The target is a BrnT family toxin, or possibly one domain of it, and the binder is a 91-residue miniprotein.

Target sequence: MELEWDETKRQWTLENRQLDFADVAFIDRASLVSEQDTRQDYGEVRFSSFAYLRGRLINFCWTPRAGGMRIFSMRKANDRERKKYQTR

Starting binder: MKIIALRREPNKEKNTIEYTFETEKGKTIFKLNPDKKTSDKEKAEALAVFLALLAGKEDIKEFEEFILKYLKEEEGAKKIGDILEKYLKIQ

Here is the predicted structure of the unmutated complex.
Amino acid sequence: MELEWDETKRQWTLENRQLDFADVAFIDRASLVSEQDTRQDYGEVRFSSFAYLRGRLINFCWTPRAGGMRIFSMRKANDRERKKYQTR
Amino acid sequence: MKIIALRREPNKEKNTIEYTFETEKGKTIFKLNPDKKTSDKEKAEALAVFLALLAGKEDIKEFEEFILKYLKEEEGAKKIGDILEKYLKIQ
């Protein structure tokens, strides 16, 4: 699977959140939950996903691309999101 | 990884279709908005990427073509699950 991103955003996220977009390859695959993001008209389909990465629940946002996905953001799940994920 | 159950659950009130994959290692979920703003092709592409990520498969085109064929069928979720179970067994 090919992963794409804006390198400036990847570096910012790595420096400011200690999360690397490339680590989507290392998520706990059985924990993956994805939902289409319809909160805005992005001009393309977008998804918001939660999964465990090295024992921490993270969120990442993406859109499909030929051969893989483009990643727009990655962050740690907040308390509300962790509670919602546990009752999924 | 073994798939225990696969469900497709439309919810008209929330305007979603929920695909649930229960595995021996956990529960994984994919939700779509079924409205006409998102084409069947876009939905299939996204679900194919999700399944490829779940299965660890690099080539998603086969999943996309398969999903487009079965996206609207009543038994489509079962057929998608059967294919995914094959790929998970190979891993």

The site centers on an exposed target strand running through V33, S34, E35 and Q36, with L32, F47, W62, P64 and M69 offering nonpolar surface nearby. The binder's third strand pairs with this edge through backbone hydrogen bonds from I29 and K31, while its first helix lies against the nonpolar surface. Every structure and binding effect described here is computed, not measured. Each round mutates the parent, meaning the best binder so far.

True or false: the F30A variant is predicted to outperform the parent in binding the target. False; it is predicted to fall far short. In the parent, F30 projects from the binder's pairing strand and rests against target S34 and F47. With alanine, no reliable bound arrangement emerges. Trading a ring for a methyl group probably leaves a gap where the strand needs support.

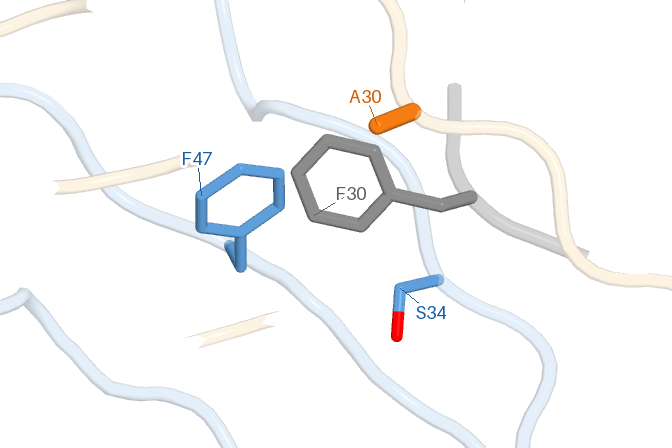
Binder mutation F30A beside target S34 and F47, with the old side chain in gray, the new one in orange and target residues in blue. In every panel, a dashed line is a polar contact in that particular model; a bond that most other predictions lack is treated as absent in the text.

Might A46F make this a weaker binder? Yes, a far weaker one by prediction. A46 belongs to the binder's first helix and sits against target F47. The phenylalanine variant has no convincing placement on the target. Neighboring aromatic rings can pack well, but only if there is room, and this helix likely approaches too closely to admit another.

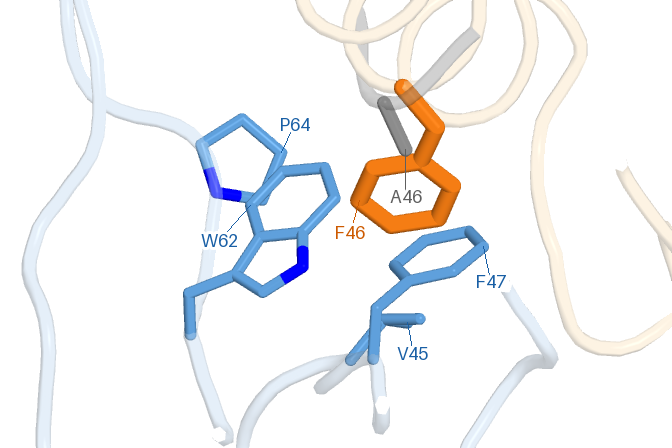
Binder mutation A46F with target V45, F47, W62 and P64.

Would ordering M1V give a better binder than the parent? No, the prediction is an equivalent one. The binder's first residue touches target A30 as either methionine or valine. Binder K25 also settles against A30, while the backbone hydrogen bond between binder I29 and target L32 drops out. Either nonpolar side chain seems adequate for this peripheral contact, and the parent is unchanged.

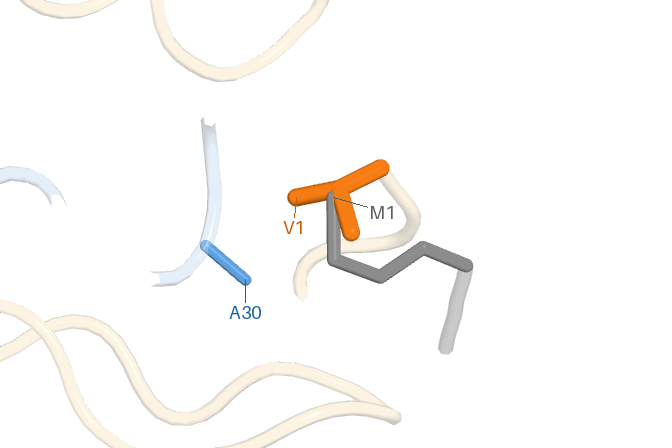
Binder mutation M1V next to target A30.

What is the net effect on binding of K25S? Essentially none is predicted. This binder loop position only grazes target A30, whether it holds a long, charged lysine or a short, neutral serine. Binder M1 loses its own contact with A30 at no evident cost, which suggests that little depends on it. The parent keeps K25.

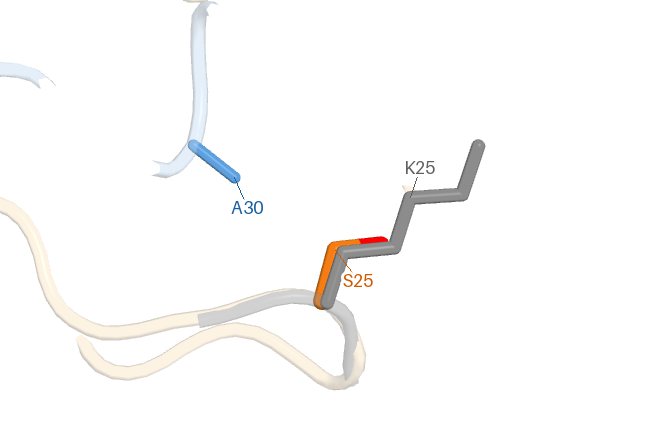
Binder mutation K25S near target A30.

Would the A46T variant bind the target better or worse than the parent? Far worse, in the prediction. Where the binder's alanine fits against target F47, threonine leaves the complex without a dependable structure. Threonine is only modestly larger, but it branches next to the backbone and suits helices less well. Together with A46F, this points to very little spare room.

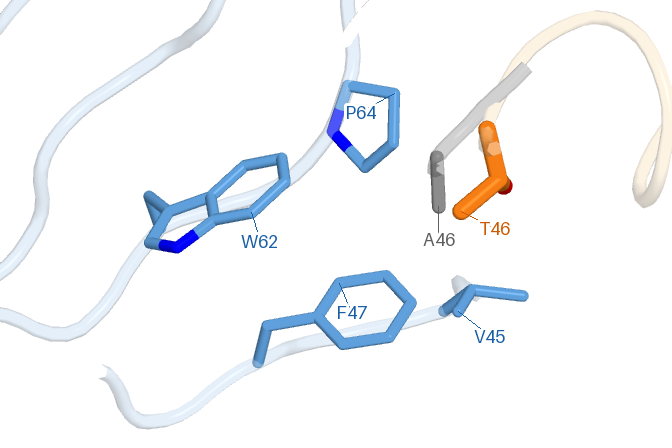
Binder mutation A46T with target V45, F47, W62 and P64.

Up, down or flat: predicted binding after L32F? Up. Position 32, on the binder's pairing strand, lies against target F47 before and after the mutation. Binder A46 now also reaches target W62, although binder M1 leaves target A30 and binder N33 leaves target T38. A broad aromatic face plausibly covers F47 better than leucine does. The L32F variant becomes the parent.

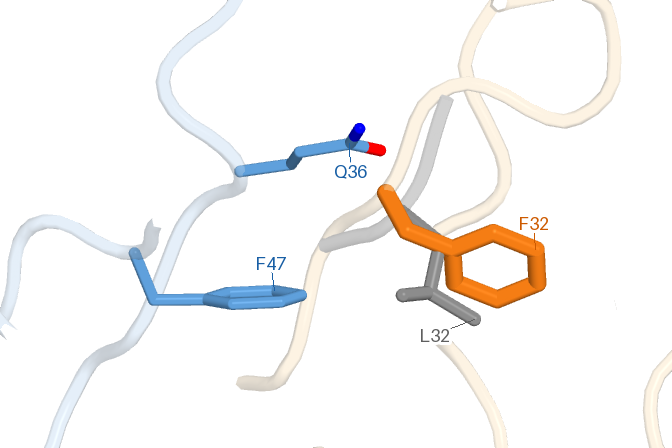
Binder mutation L32F beside target Q36 and F47.

True or false: E58Y is expected to improve on the parent's binding. False; it is expected to underperform. From a binder loop, E58 hydrogen-bonds to the backbone of target M1, whereas tyrosine finds no lasting contact. Binder N33 regains target T38 and binder I60 meets target M1, but these do not make up the difference. A carboxylate probably suits the exposed backbone at the start of the target chain better than a ring does.

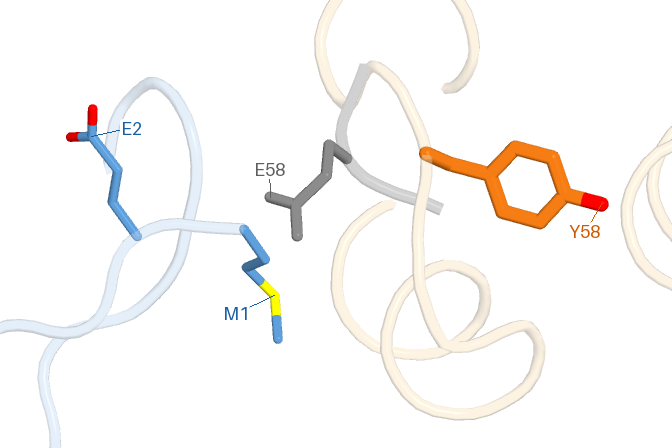
Binder mutation E58Y near target M1 and E2.

Might K25Q, E45P, F50E and A55Q together weaken the binder? Yes, predicted binding is far weaker, with no credible bound structure. In the parent, binder K25 and A55 only brush target A30 and R29, respectively. On the first helix, E45 rests on target P64, and F50 on target L32 and S34. Proline could disrupt that helix, and glutamate would put a charge against a nonpolar leucine. Both are plausible causes, but no single mutation can be blamed.

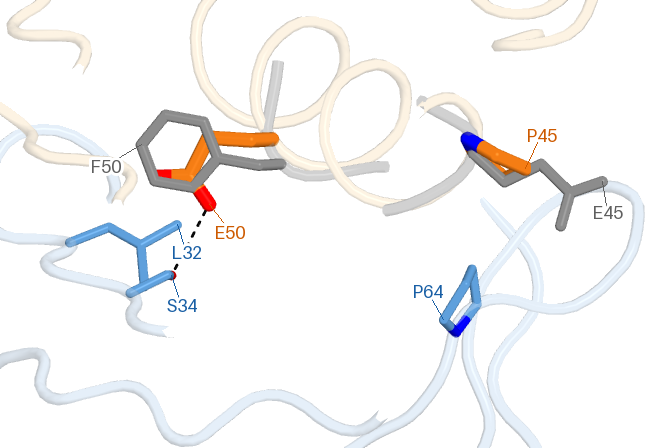
Binder mutations F50E and E45P with target L32, S34 and P64.

Would ordering T28V give a better binder? No, the prediction is a far worse one. On the binder's pairing strand, threonine and valine both touch target A30 and L32. Binder M1 recovers target A30, and binder L53 loses target M69. Valine has nearly the shape of threonine but lacks its hydroxyl, which hydrogen-bonds to the target L32 backbone in the starting design. That bond is not seen in the current parent, however, so the contacts leave this large drop unexplained.

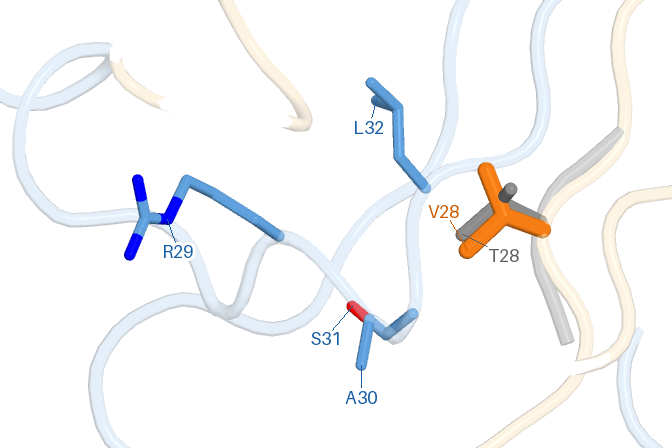
Binder mutation T28V alongside target R29, A30, S31 and L32.

What is the net effect on binding of F50M? A large predicted loss. The binder's F50 spans target L32 and S34; methionine keeps L32 but exchanges S34 for W62. Farther along the interface, binder K27 loses its hydrogen bonds with target R88, and binder T28 leaves target A30. A flexible chain may be unable to brace the helix against the target strand as the flat ring does. The parent keeps F50.

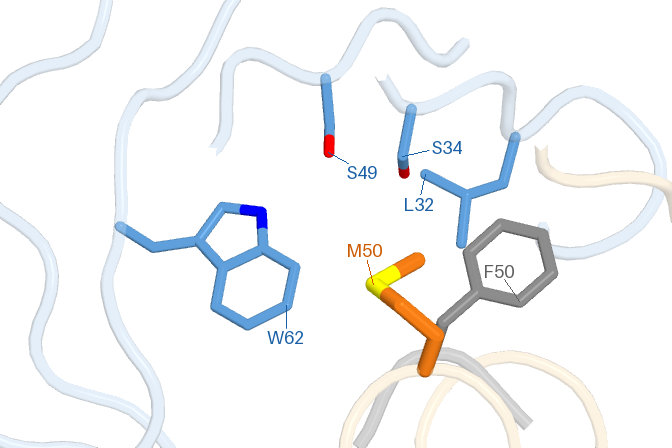
Binder mutation F50M among target L32, S34, S49 and W62.

Would the K36T variant bind better or worse than the parent? Better, according to the prediction. K36, in the loop after the binder's pairing strand, has no stable partner on the target. Threonine hydrogen-bonds to target Q36 and nestles against target T38, which binder N33 also touches again. A short polar side chain seems to fit this polar edge better than a long, mobile one. K36T joins L32F in the parent.

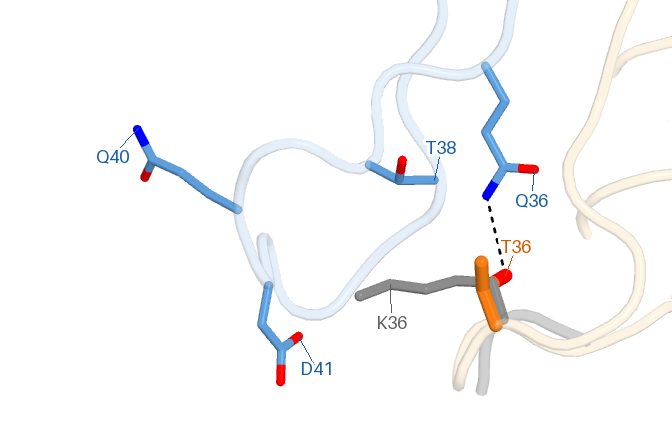
Binder mutation K36T with target Q36, T38, Q40 and D41.

Up, down or flat: predicted binding after A46Q? Sharply down. In this parent, binder A46 is enclosed by target F47, W62 and P64, and glutamine yields no trustworthy complex. Glutamine is comfortable in helices, so helix preference cannot be the whole explanation at this position. The aromatic, branched and long polar replacements all exceed alanine in size, making crowding the simplest inference.

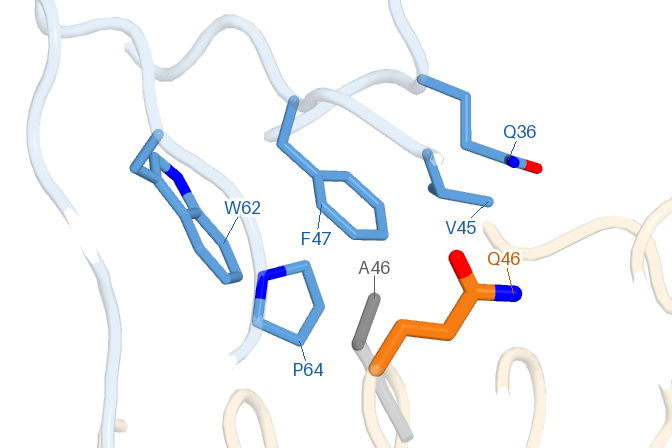
Binder mutation A46Q with target Q36, V45, F47, W62 and P64.

True or false: a variant combining T28A, L53F, D59S and Y87K is predicted to outperform the parent. True, and all four mutations are carried forward. On the binder's first helix, F53 keeps the leucine's contacts with target M1, L32 and M69 and extends to V24 and I27. On the strand, T28 rests on target A30, whereas A28 only skims R29, A30 and L32. Binder S59 grazes target G67, where aspartate had no steady partner, and position 87 on the third helix has no lasting target contact either way.

Elsewhere, binder K27 gains a backbone hydrogen bond with target A30, binder M1 meets target R29, and binder N33 settles against target Q36. Binder T36 loses its hydrogen bond to Q36, and binder V49 leaves target P64. Fuller coverage of the nonpolar patch by F53 is an attractive explanation, but no variant separates it from the other mutations.

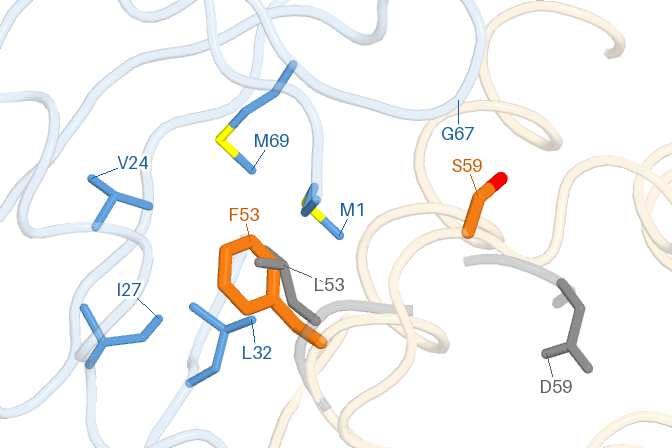
Binder mutations L53F and D59S with target M1, V24, I27, L32, G67 and M69.

Might F50I make this a weaker binder? Yes, it is modelled as much weaker. Like methionine, isoleucine on the binder helix touches target L32 and W62 but gives up S34. Binder N33 also slips off target Q36, and the salt bridge from binder K37 to target D41 disappears. Being nonpolar is apparently not enough here; the shape of phenylalanine seems to matter.

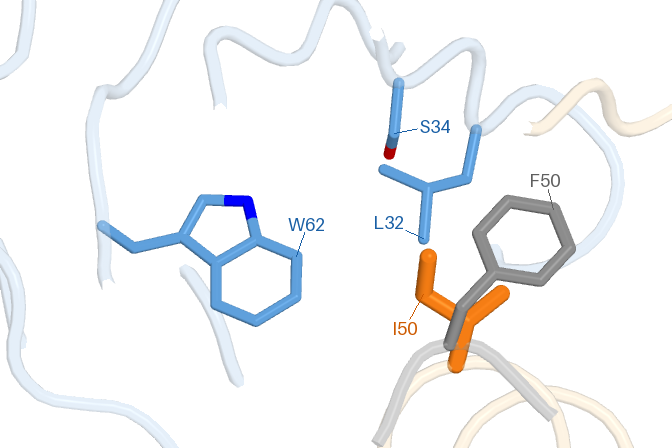
Binder mutation F50I with target L32, S34 and W62.

Would ordering E58F give a better binder? No, a much worse one is expected. The binder's glutamate bonds to the target M1 backbone, while phenylalanine has no persistent partner. Binder T36 regains its bond to target Q36 and binder I60 touches target G67, but binder N33 and T38 lose their packing against target Q36 and E44, respectively. Both aromatic replacements forfeit the M1 hydrogen bond, which supports a real role for it.

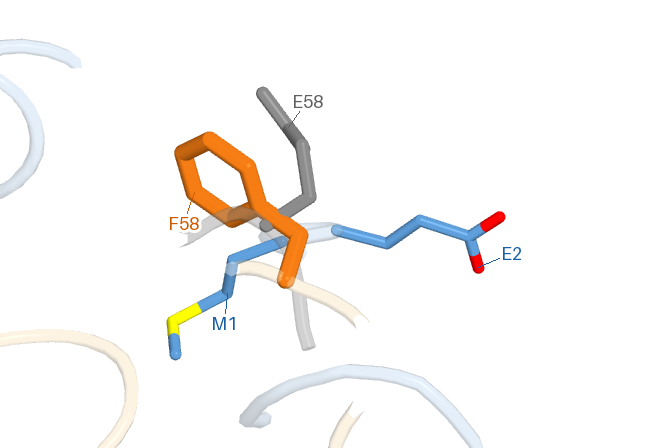
Binder mutation E58F near target M1 and E2.

What is the net effect on binding of F50Y? A large loss is predicted. Tyrosine preserves the binder's contacts with target L32 and S34 and adds a hydrogen bond to the L32 backbone. Binder F30 gains target S34, and binder T36 engages target Q36 and T38. However, binder K27 loses its hydrogen bonds with target R88, and binder N33 its packing on Q36. Accommodating the hydroxyl may shift a closely fitted interface, so that a new hydrogen bond costs more than it returns.

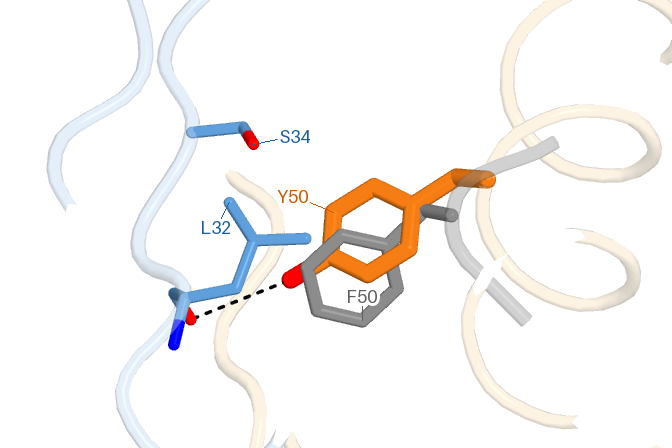
Binder mutation F50Y beside target L32 and S34.

The best design overall carries T28A, L32F, K36T, L53F, D59S and Y87K. It is predicted to bind far better than the starting binder, and its interface is modelled with confidence.

Final binder: MKIIALRREPNKEKNTIEYTFETEKGKAIFKFNPDTKTSDKEKAEALAVFLAFLAGKESIKEFEEFILKYLKEEEGAKKIGDILEKKLKIQ

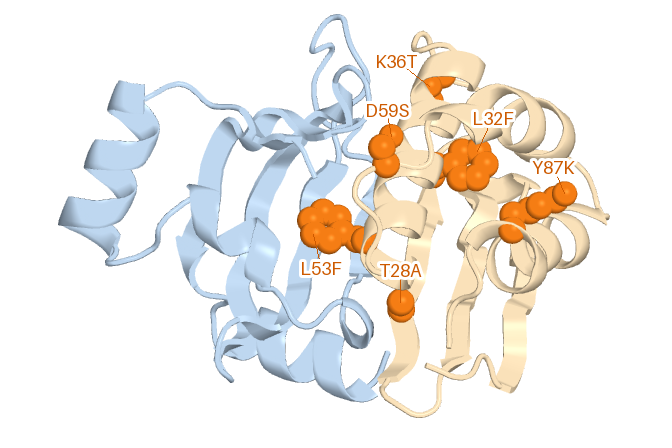
The whole final complex, with the target in pale blue, the binder in pale orange and side chains that differ from the start as orange spheres.

The predictions favor a binder that pairs K27, I29 and K31 with the target backbone at A30, L32, S34 and Q36, and backs that pairing with well-fitted nonpolar side chains. They favor phenylalanine at binder positions 30 and 32 against target F47, and at position 50 against target L32 and S34. Position 46 does best as a small alanine beneath target F47, W62 and P64. Binder V49 and F53 cover the patch around target M1 and M69, though F53 is supported only as part of a group.

At the edges, the predictions favor glutamate at binder position 58 for the target M1 backbone and threonine over lysine at position 36, with K27 bonding to target R88 and K37 pairing with target D41. Binder positions 1 and 25 tolerate the mutations tried. The changes to avoid are trimming F30 to alanine, enlarging A46, replacing F50 even with a close relative, and putting valine at 28 or an aromatic ring at 58.